# Mutating a minibinder against an Algoriphagus 2'-5' RNA ligase

The target was the 2'-5' RNA ligase from Algoriphagus.

Target sequence: MKNMEKYFLAILPSEEIFNRAEQIKNELKEKFNVKYALKSPAHITVKMPFPFDENREAQLIEKLGSFLKSYPCFDLRIAGIHHFGNRVIYSKVAESEALRTLQEDLRKFCRLHLHLVEELSDRNYTPHMTLAFKDIKPKIYDQIFEFVNKQPIEGAFSVHQICLLKKVEGRWKVIFHLDLQCKS

Starting binder sequence: QDFIDRLFDAFLDAFDEDGIRRLLEAFKNGNLDDFIKAIAKKSGGHFTREQIEELKEMFFIYFYDYWFFE

The predicted pose of the binder on its target:
Amino acid sequence: MKNMEKYFLAILPSEEIFNRAEQIKNELKEKFNVKYALKSPAHITVKMPFPFDENREAQLIEKLGSFLKSYPCFDLRIAGIHHFGNRVIYSKVAESEALRTLQEDLRKFCRLHLHLVEELSDRNYTPHMTLAFKDIKPKIYDQIFEFVNKQPIEGAFSVHQICLLKKVEGRWKVIFHLDLQCKS
Amino acid sequence: QDFIDRLFDAFLDAFDEDGIRRLLEAFKNGNLDDFIKAIAKKSGGHFTREQIEELKEMFFIYFYDYWFFE
Repeated sequence: MKNMEKYFLAILPSEEIFNRAEQIKNELKEKFNVKYALKSPAHITVKMPFPFDENREAQLIEKLGSFLKSYPCFDLRIAGIHHFGNRVIYSKVAESEALRTLQEDLRKFCRLHLHLVEELSDRNYTPHMTLAFKDIKPKIYDQIFEFVNKQPIEGAFSVHQICLLKKVEGRWKVIFHLDLQCKS
Repeated sequence: QDFIDRLFDAFLDAFDEDGIRRLLEAFKNGNLDDFIKAIAKKSGGHFTREQIEELKEMFFIYFYDYWFFE
């Protein structure tokens, strides 16, 4: 008997960048009632959400871990506040060949060896970190963007692990940290 | 960039939640290029290849975050 749950894979930024992003998201909730982004921790998606049998979660973790541990750790940079129309506010991730290679190989591994659903965004990868979306009211968008833009999120950090997140009671939770291979 | 932003805002204002969902279903199997080309054509067909790629990027950031992280 299958028990299908939802999972995705993401990079969480460094503690400093993570806490800053979470603080901004909480302030958006308090000041503007914009709160949908709080359903997940601050993250940069590397594999879009997919259904998977919860009874085989340990196997999923083991196979992903074995695959990922052969990949080197790498640096990323979060570069400023951006928007698309008046519906989403996000931070861009600076170009990284290491991330591009990892994501492409992970996409193929997920499809070929784990038989996971592959989404258009997996095939057309645009790394980013969303700060607000879905519940932004257009009439107050300028106020929200101005508020967020006064507190830019920028910085470099080292990626040592890929996080597996699971949707639990309407919220995304990190359930496992999958180590990459860092050298000295 | 202002023009592309206004075009996409006009698109979002023209569609309710159900319309957006139906559109994503119509393009989930790789028809996104046809969708983006239709938007470009509706605006007079003067988008460069680079502007079309930017519209695709904006689409993925907005629609996939919107629908798949519910």

All structures and outcomes here are computational predictions from a structural model, plausible but not verified by measurement.

## Helices 2 and 4 of the binder

The first variant, K28L, ranked level with the starting design. It replaced a charged side chain in helix 2 with a hydrophobic one, but neither sequence could be placed reliably on the target, so there were no contacts to compare. The starting sequence remained the working design.

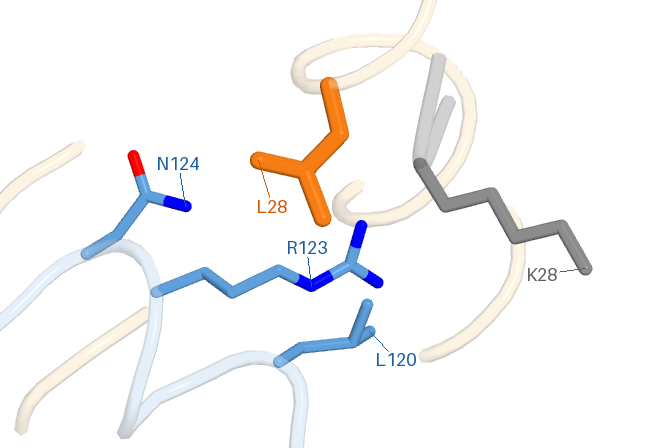
K28L near target L120, R123 and N124, with the old binder laid onto the new pose, the old side chain gray, the new one orange and target residues blue. In every panel, a dashed line is a polar contact in that particular model; only those that persist from model to model count as bonds in the text.

Y64D+D65T also scored about the same as the working design and was not kept. These mutations removed an aromatic ring from helix 4 and moved a negative charge back one position, but the binder's placement stayed uncertain.

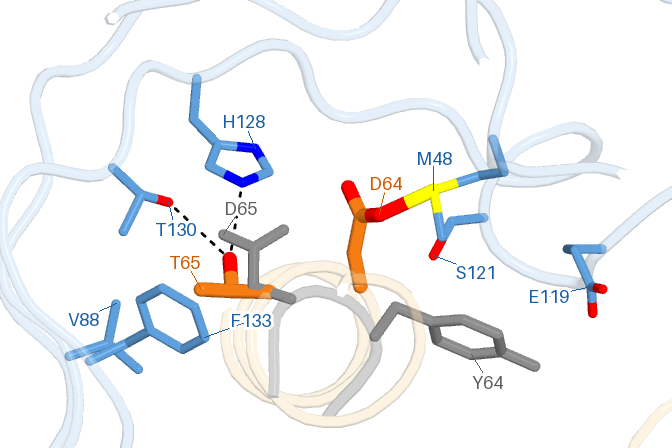
Y64D+D65T with target M48, V88, E119, S121, H128, T130 and F133.

F27Y+F69Y made no real difference to the ranking. Adding a hydroxyl to one ring in helix 2 and another in helix 4 still gave no dependable binding mode, and both phenylalanines stayed.

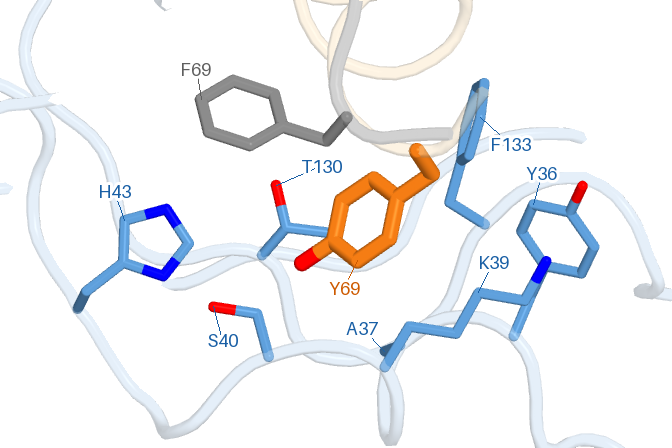
F69Y among target Y36, A37, K39, S40, H43, T130 and F133.

F60Q ranked higher and became the working design. The model now settled on a pose, in which this helix 4 glutamine formed hydrogen bonds with the target's T126 and the backbone of its N124. Those bonds may have helped, but so may the simple removal of a bulky ring. With no reliable earlier pose, the two explanations could not be separated.

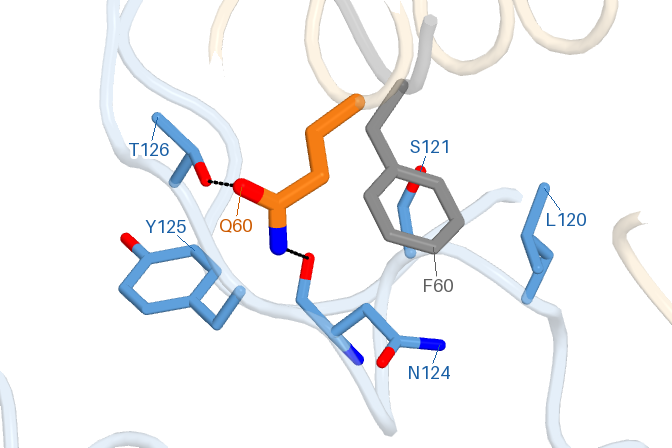
F60Q beside target L120, S121, N124, Y125 and T126.

## Helix 4 and the surface around the target's M48 and H43

E57F+F68M scored on a par with the working design and was set aside. The binder's E57 had lain against target F84 and T126, and phenylalanine there also reached Y90 and H128. Farther along helix 4, methionine kept the contacts of F68 with the target's F8, P49 and W172 but lost S40 and H43. The mutations may have offset each other, or neither may have mattered much.

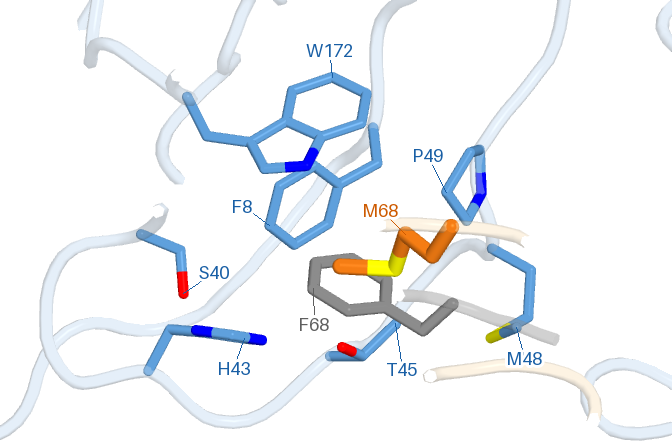
F68M with target F8, S40, H43, T45, M48, P49 and W172.

W67Q was predicted to boost binding and was carried forward. The tryptophan in helix 4 had rested against target M48 and E119, with a hydrogen bond to E119. Glutamine kept that bond and the M48 contact while giving up the packing against E119. A smaller, flexible polar side chain probably suited this spot beside a charged group better than a large ring did.

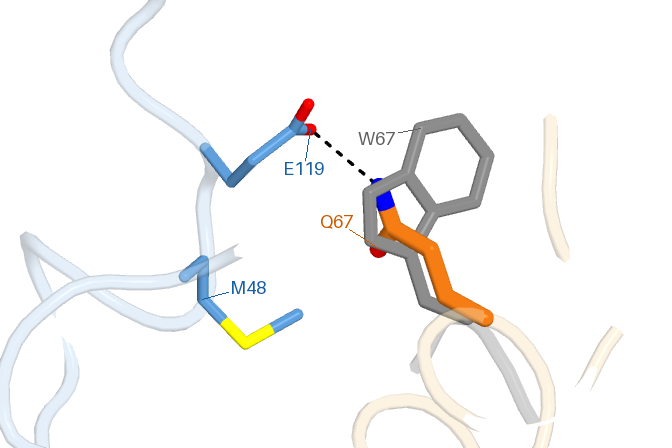
W67Q next to target M48 and E119.

With F68I, the score rose above that of the working design, and the mutation was kept. Isoleucine retained the target's F8 and P49, left S40 and H43, and exchanged packing against W172 for a backbone hydrogen bond to it. The binder's neighboring F69 gained contact with H43 and a backbone hydrogen bond to K39. Its Y64 picked up target Y125 but lost a hydrogen bond to T45, and its Q67 lost the one to E119. A compact, branched side chain may have let the helix end seat differently.

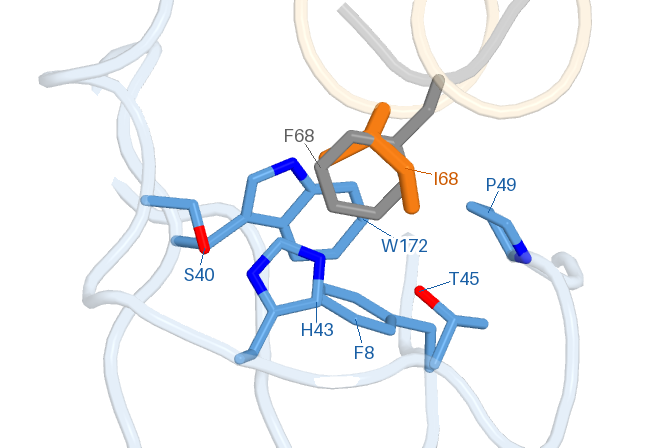
F68I with target F8, S40, H43, T45, P49 and W172.

Y64H proved superior by the score and joined the working design. Tyrosine had spread across target M48, S121, Y125, T126 and H128, with a hydrogen bond to the S121 backbone. Histidine dropped that bond, along with Y125 and T126, but packed against T45 and hydrogen-bonded to it. Elsewhere, the binder's Q67 regained its bond to E119, its E70 formed one with Y36, and its E57 touched T126. The smaller ring, with its two nitrogens, seemed better matched to this partly polar site.

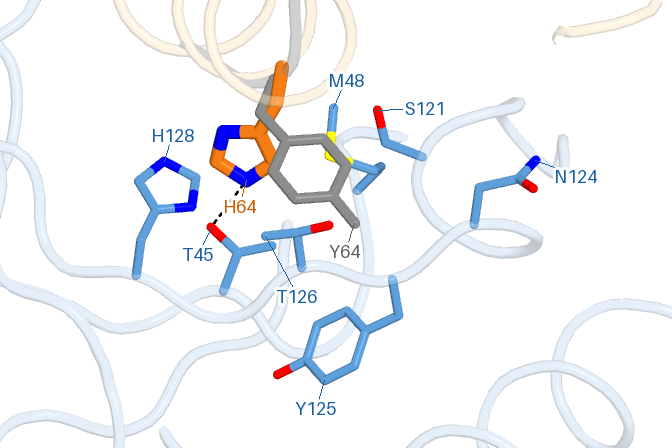
Y64H among target T45, M48, S121, N124, Y125, T126 and H128.

F69L left the ranking essentially unchanged and was not adopted. At the end of helix 4, phenylalanine had contacted target Y36, A37, H43, T130 and F133, and its backbone had bonded to K39. Leucine kept only A37 and F133, while the binder's I68 gained packing against T45 and W172. That gain may have compensated, or the ring's wider reach may have added little.

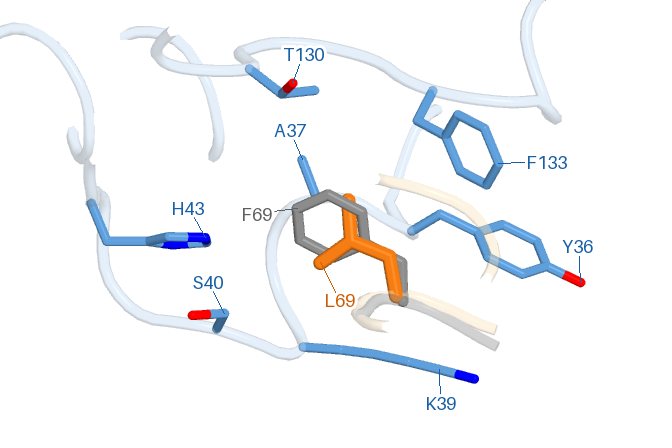
F69L with target Y36, A37, K39, S40, H43, T130 and F133.

## The target's F84 to R87 segment and its surroundings

D9N+I61G scored above the working design, and both mutations were retained. In helix 1, asparagine preserved the aspartate's contacts with target G85 and N86, including a hydrogen bond to the N86 backbone, but lost the salt bridge to R87. In helix 4, isoleucine had packed against F84, Y90, T126 and H128, whereas glycine only grazed F84. The binder's F8 gained G85 as its D5 lost it, and its E57 shifted from T126 to F84. These contacts did not explain the improvement, and neither mutation could be credited alone.

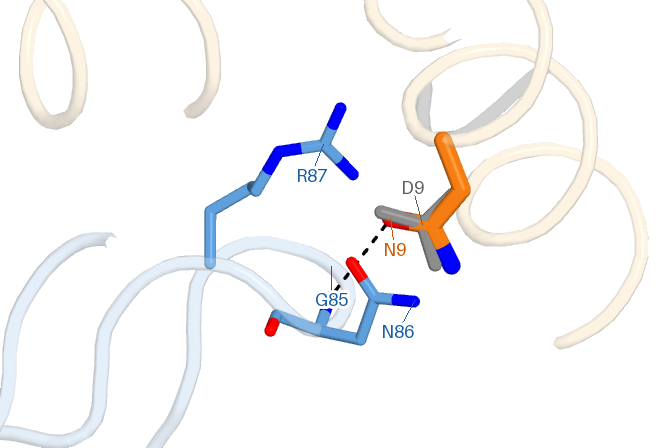
D9N beside target G85, N86 and R87.

F8N+E70G ranked far lower and was discarded. The model could no longer place the binder with confidence. The binder's F8, in helix 1, had lain against target F84, G85 and R87. Its terminal E70 had packed against Y36 and K134, with a hydrogen bond to Y36, a salt bridge to K134 and a backbone hydrogen bond to K167. Losing either the hydrophobic ring or the charged side chain could have loosened the complex, as could the added flexibility of glycine.

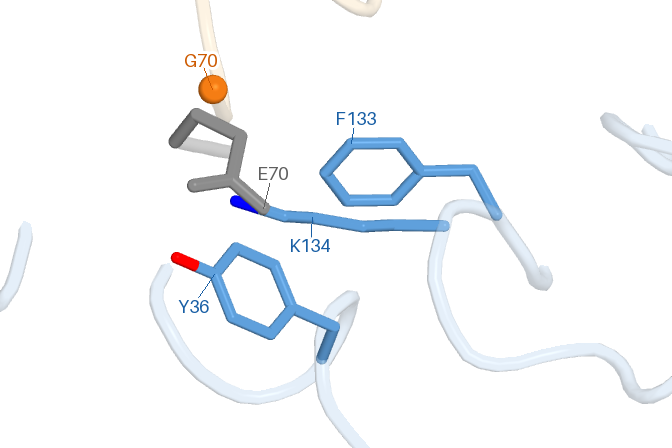
E70G near target Y36, F133 and K134.

For L32Q+M58I, the model predicted a boost in binding, and this variant became the working design. Each new residue kept its predecessor's partner: target L120 for position 32 in helix 3, and target F84 for position 58 in helix 4. The binder's H64 gained a hydrogen bond to S121 and its E70 reached F133, while its F8 and E57 left F84 and its F69 left H43. The benefit may have come from a small adjustment of the whole pose, and could not be assigned to either mutation.

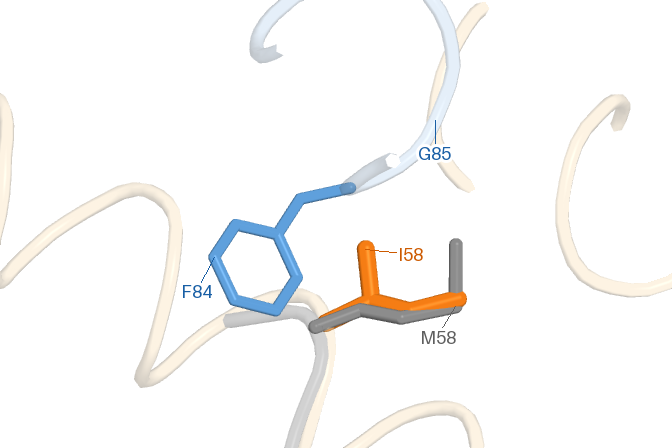
M58I with target F84 and G85.

## Binder residues facing the target's S121, F133 and L120

H64Y+F69L was inferior by the score, so the working design stood. Tyrosine packed against the same target residues as histidine (T45, M48, S121 and H128) but lost the hydrogen bonds to T45 and S121. Leucine again touched only A37 and F133. New contacts, from binder N9 to R87, D65 to H128 and I68 to T45, evidently did not make up the difference. Since F69L alone had been neutral and Y64H alone favorable, the return to tyrosine was the likelier cause.

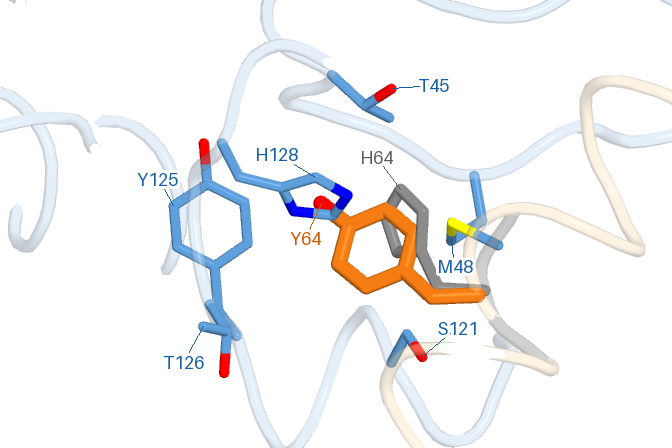
H64Y among target T45, M48, S121, Y125, T126 and H128.

I58N+E70A ranked about equal to the working design and was not taken forward. Asparagine still lay against target F84. Alanine stayed in touch with F133 and K134 but lost Y36, the K134 salt bridge and the backbone bond to K167, while binder I68 gained T45 and binder F69 gained H43. The glutamate thus appeared dispensable. That pointed to F8N as the main problem in F8N+E70G, although glycine need not behave like alanine.

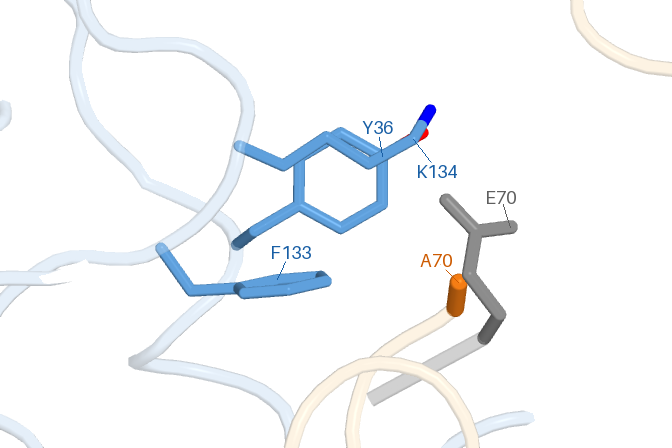
E70A near target Y36, F133 and K134.

F27I scored far below the working design and was rejected. The phenylalanine in helix 2 had packed against the target's L120, which isoleucine hardly reached. The binder's E70 also lost F133, while its F69 gained H43. Both side chains are hydrophobic, so reach and shape probably mattered, and the ring may have supported the binder's own helix packing too.

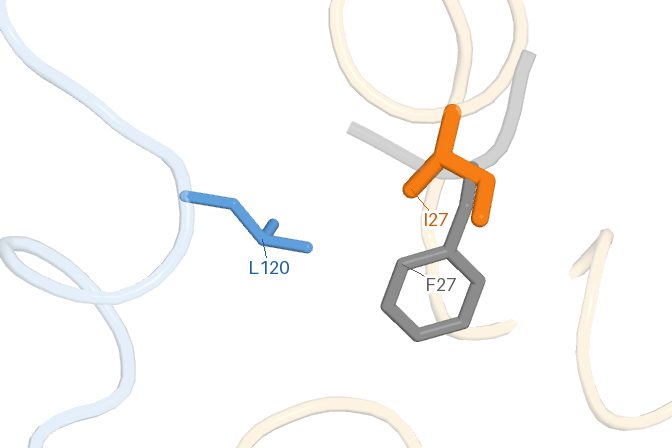
F27I beside target L120.

Q60L was neither superior nor inferior by the score, and glutamine stayed. Leucine kept the packing against target L120 and N124 but lost the hydrogen bonds to the N124 side chain and backbone. Those bonds therefore seemed optional at this stage, suggesting that F60Q may have helped mainly by removing the ring.

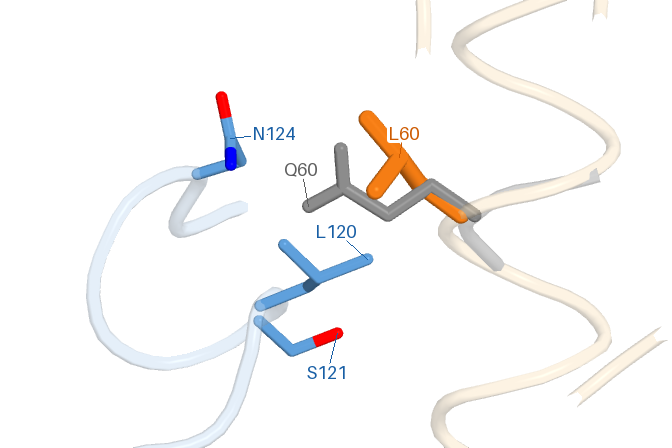
Q60L with target L120, S121 and N124.

## The complete interface

The best design combined D9N+L32Q+M58I+F60Q+I61G+Y64H+W67Q+F68I. It ranked far higher than the starting design and had a confidently predicted interface.

Final binder sequence: QDFIDRLFNAFLDAFDEDGIRRLLEAFKNGNQDDFIKAIAKKSGGHFTREQIEELKEIFQGYFHDYQIFE

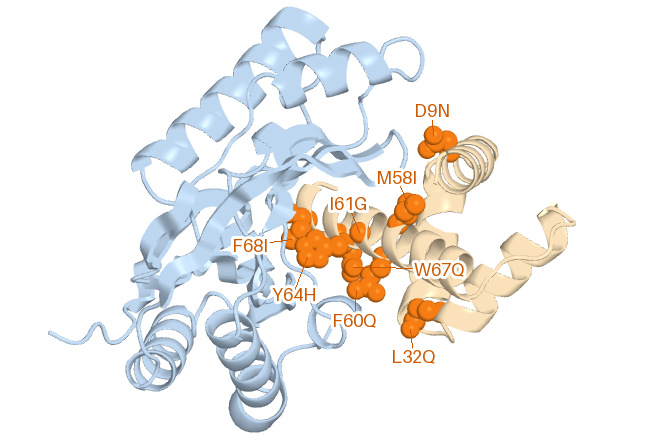
The whole final complex, with the target pale blue, the binder pale orange and the side chains that differ from the start as orange spheres.

Helix 4 of the binder carried most of the modelled interface, and the predictions favored moderately sized side chains along it. These were glutamine or leucine at 60 against target L120 and N124, histidine at 64 bonding to T45 and S121, glutamine at 67 beside M48 and E119, and isoleucine at 68 against the target's F8 and P49. Glycine at 61 was favored only as part of a pair, as were the changes at 9, 32 and 58.

Outside that helix, the predictions favored phenylalanine at binder position 27 against target L120, and probably at position 8 against G85 and R87. The binder's D65 hydrogen-bonded to H128 and T130, its Y62 and Y66 met F133, and its D13, E17 and K28 formed salt bridges with R87, K134 and E119, respectively. None of these six residues was mutated in a confidently placed design. Binder positions 58, 69 and 70 appeared more tolerant, accepting asparagine, leucine and alanine, respectively.

The predictions argued against large aromatic rings at binder positions 60, 64, 67 and 68, and most strongly against isoleucine at 27 and the F8N+E70G pair. Several favorable variants gave up contacts, so a good fit appeared to matter more to this target than a broad footprint.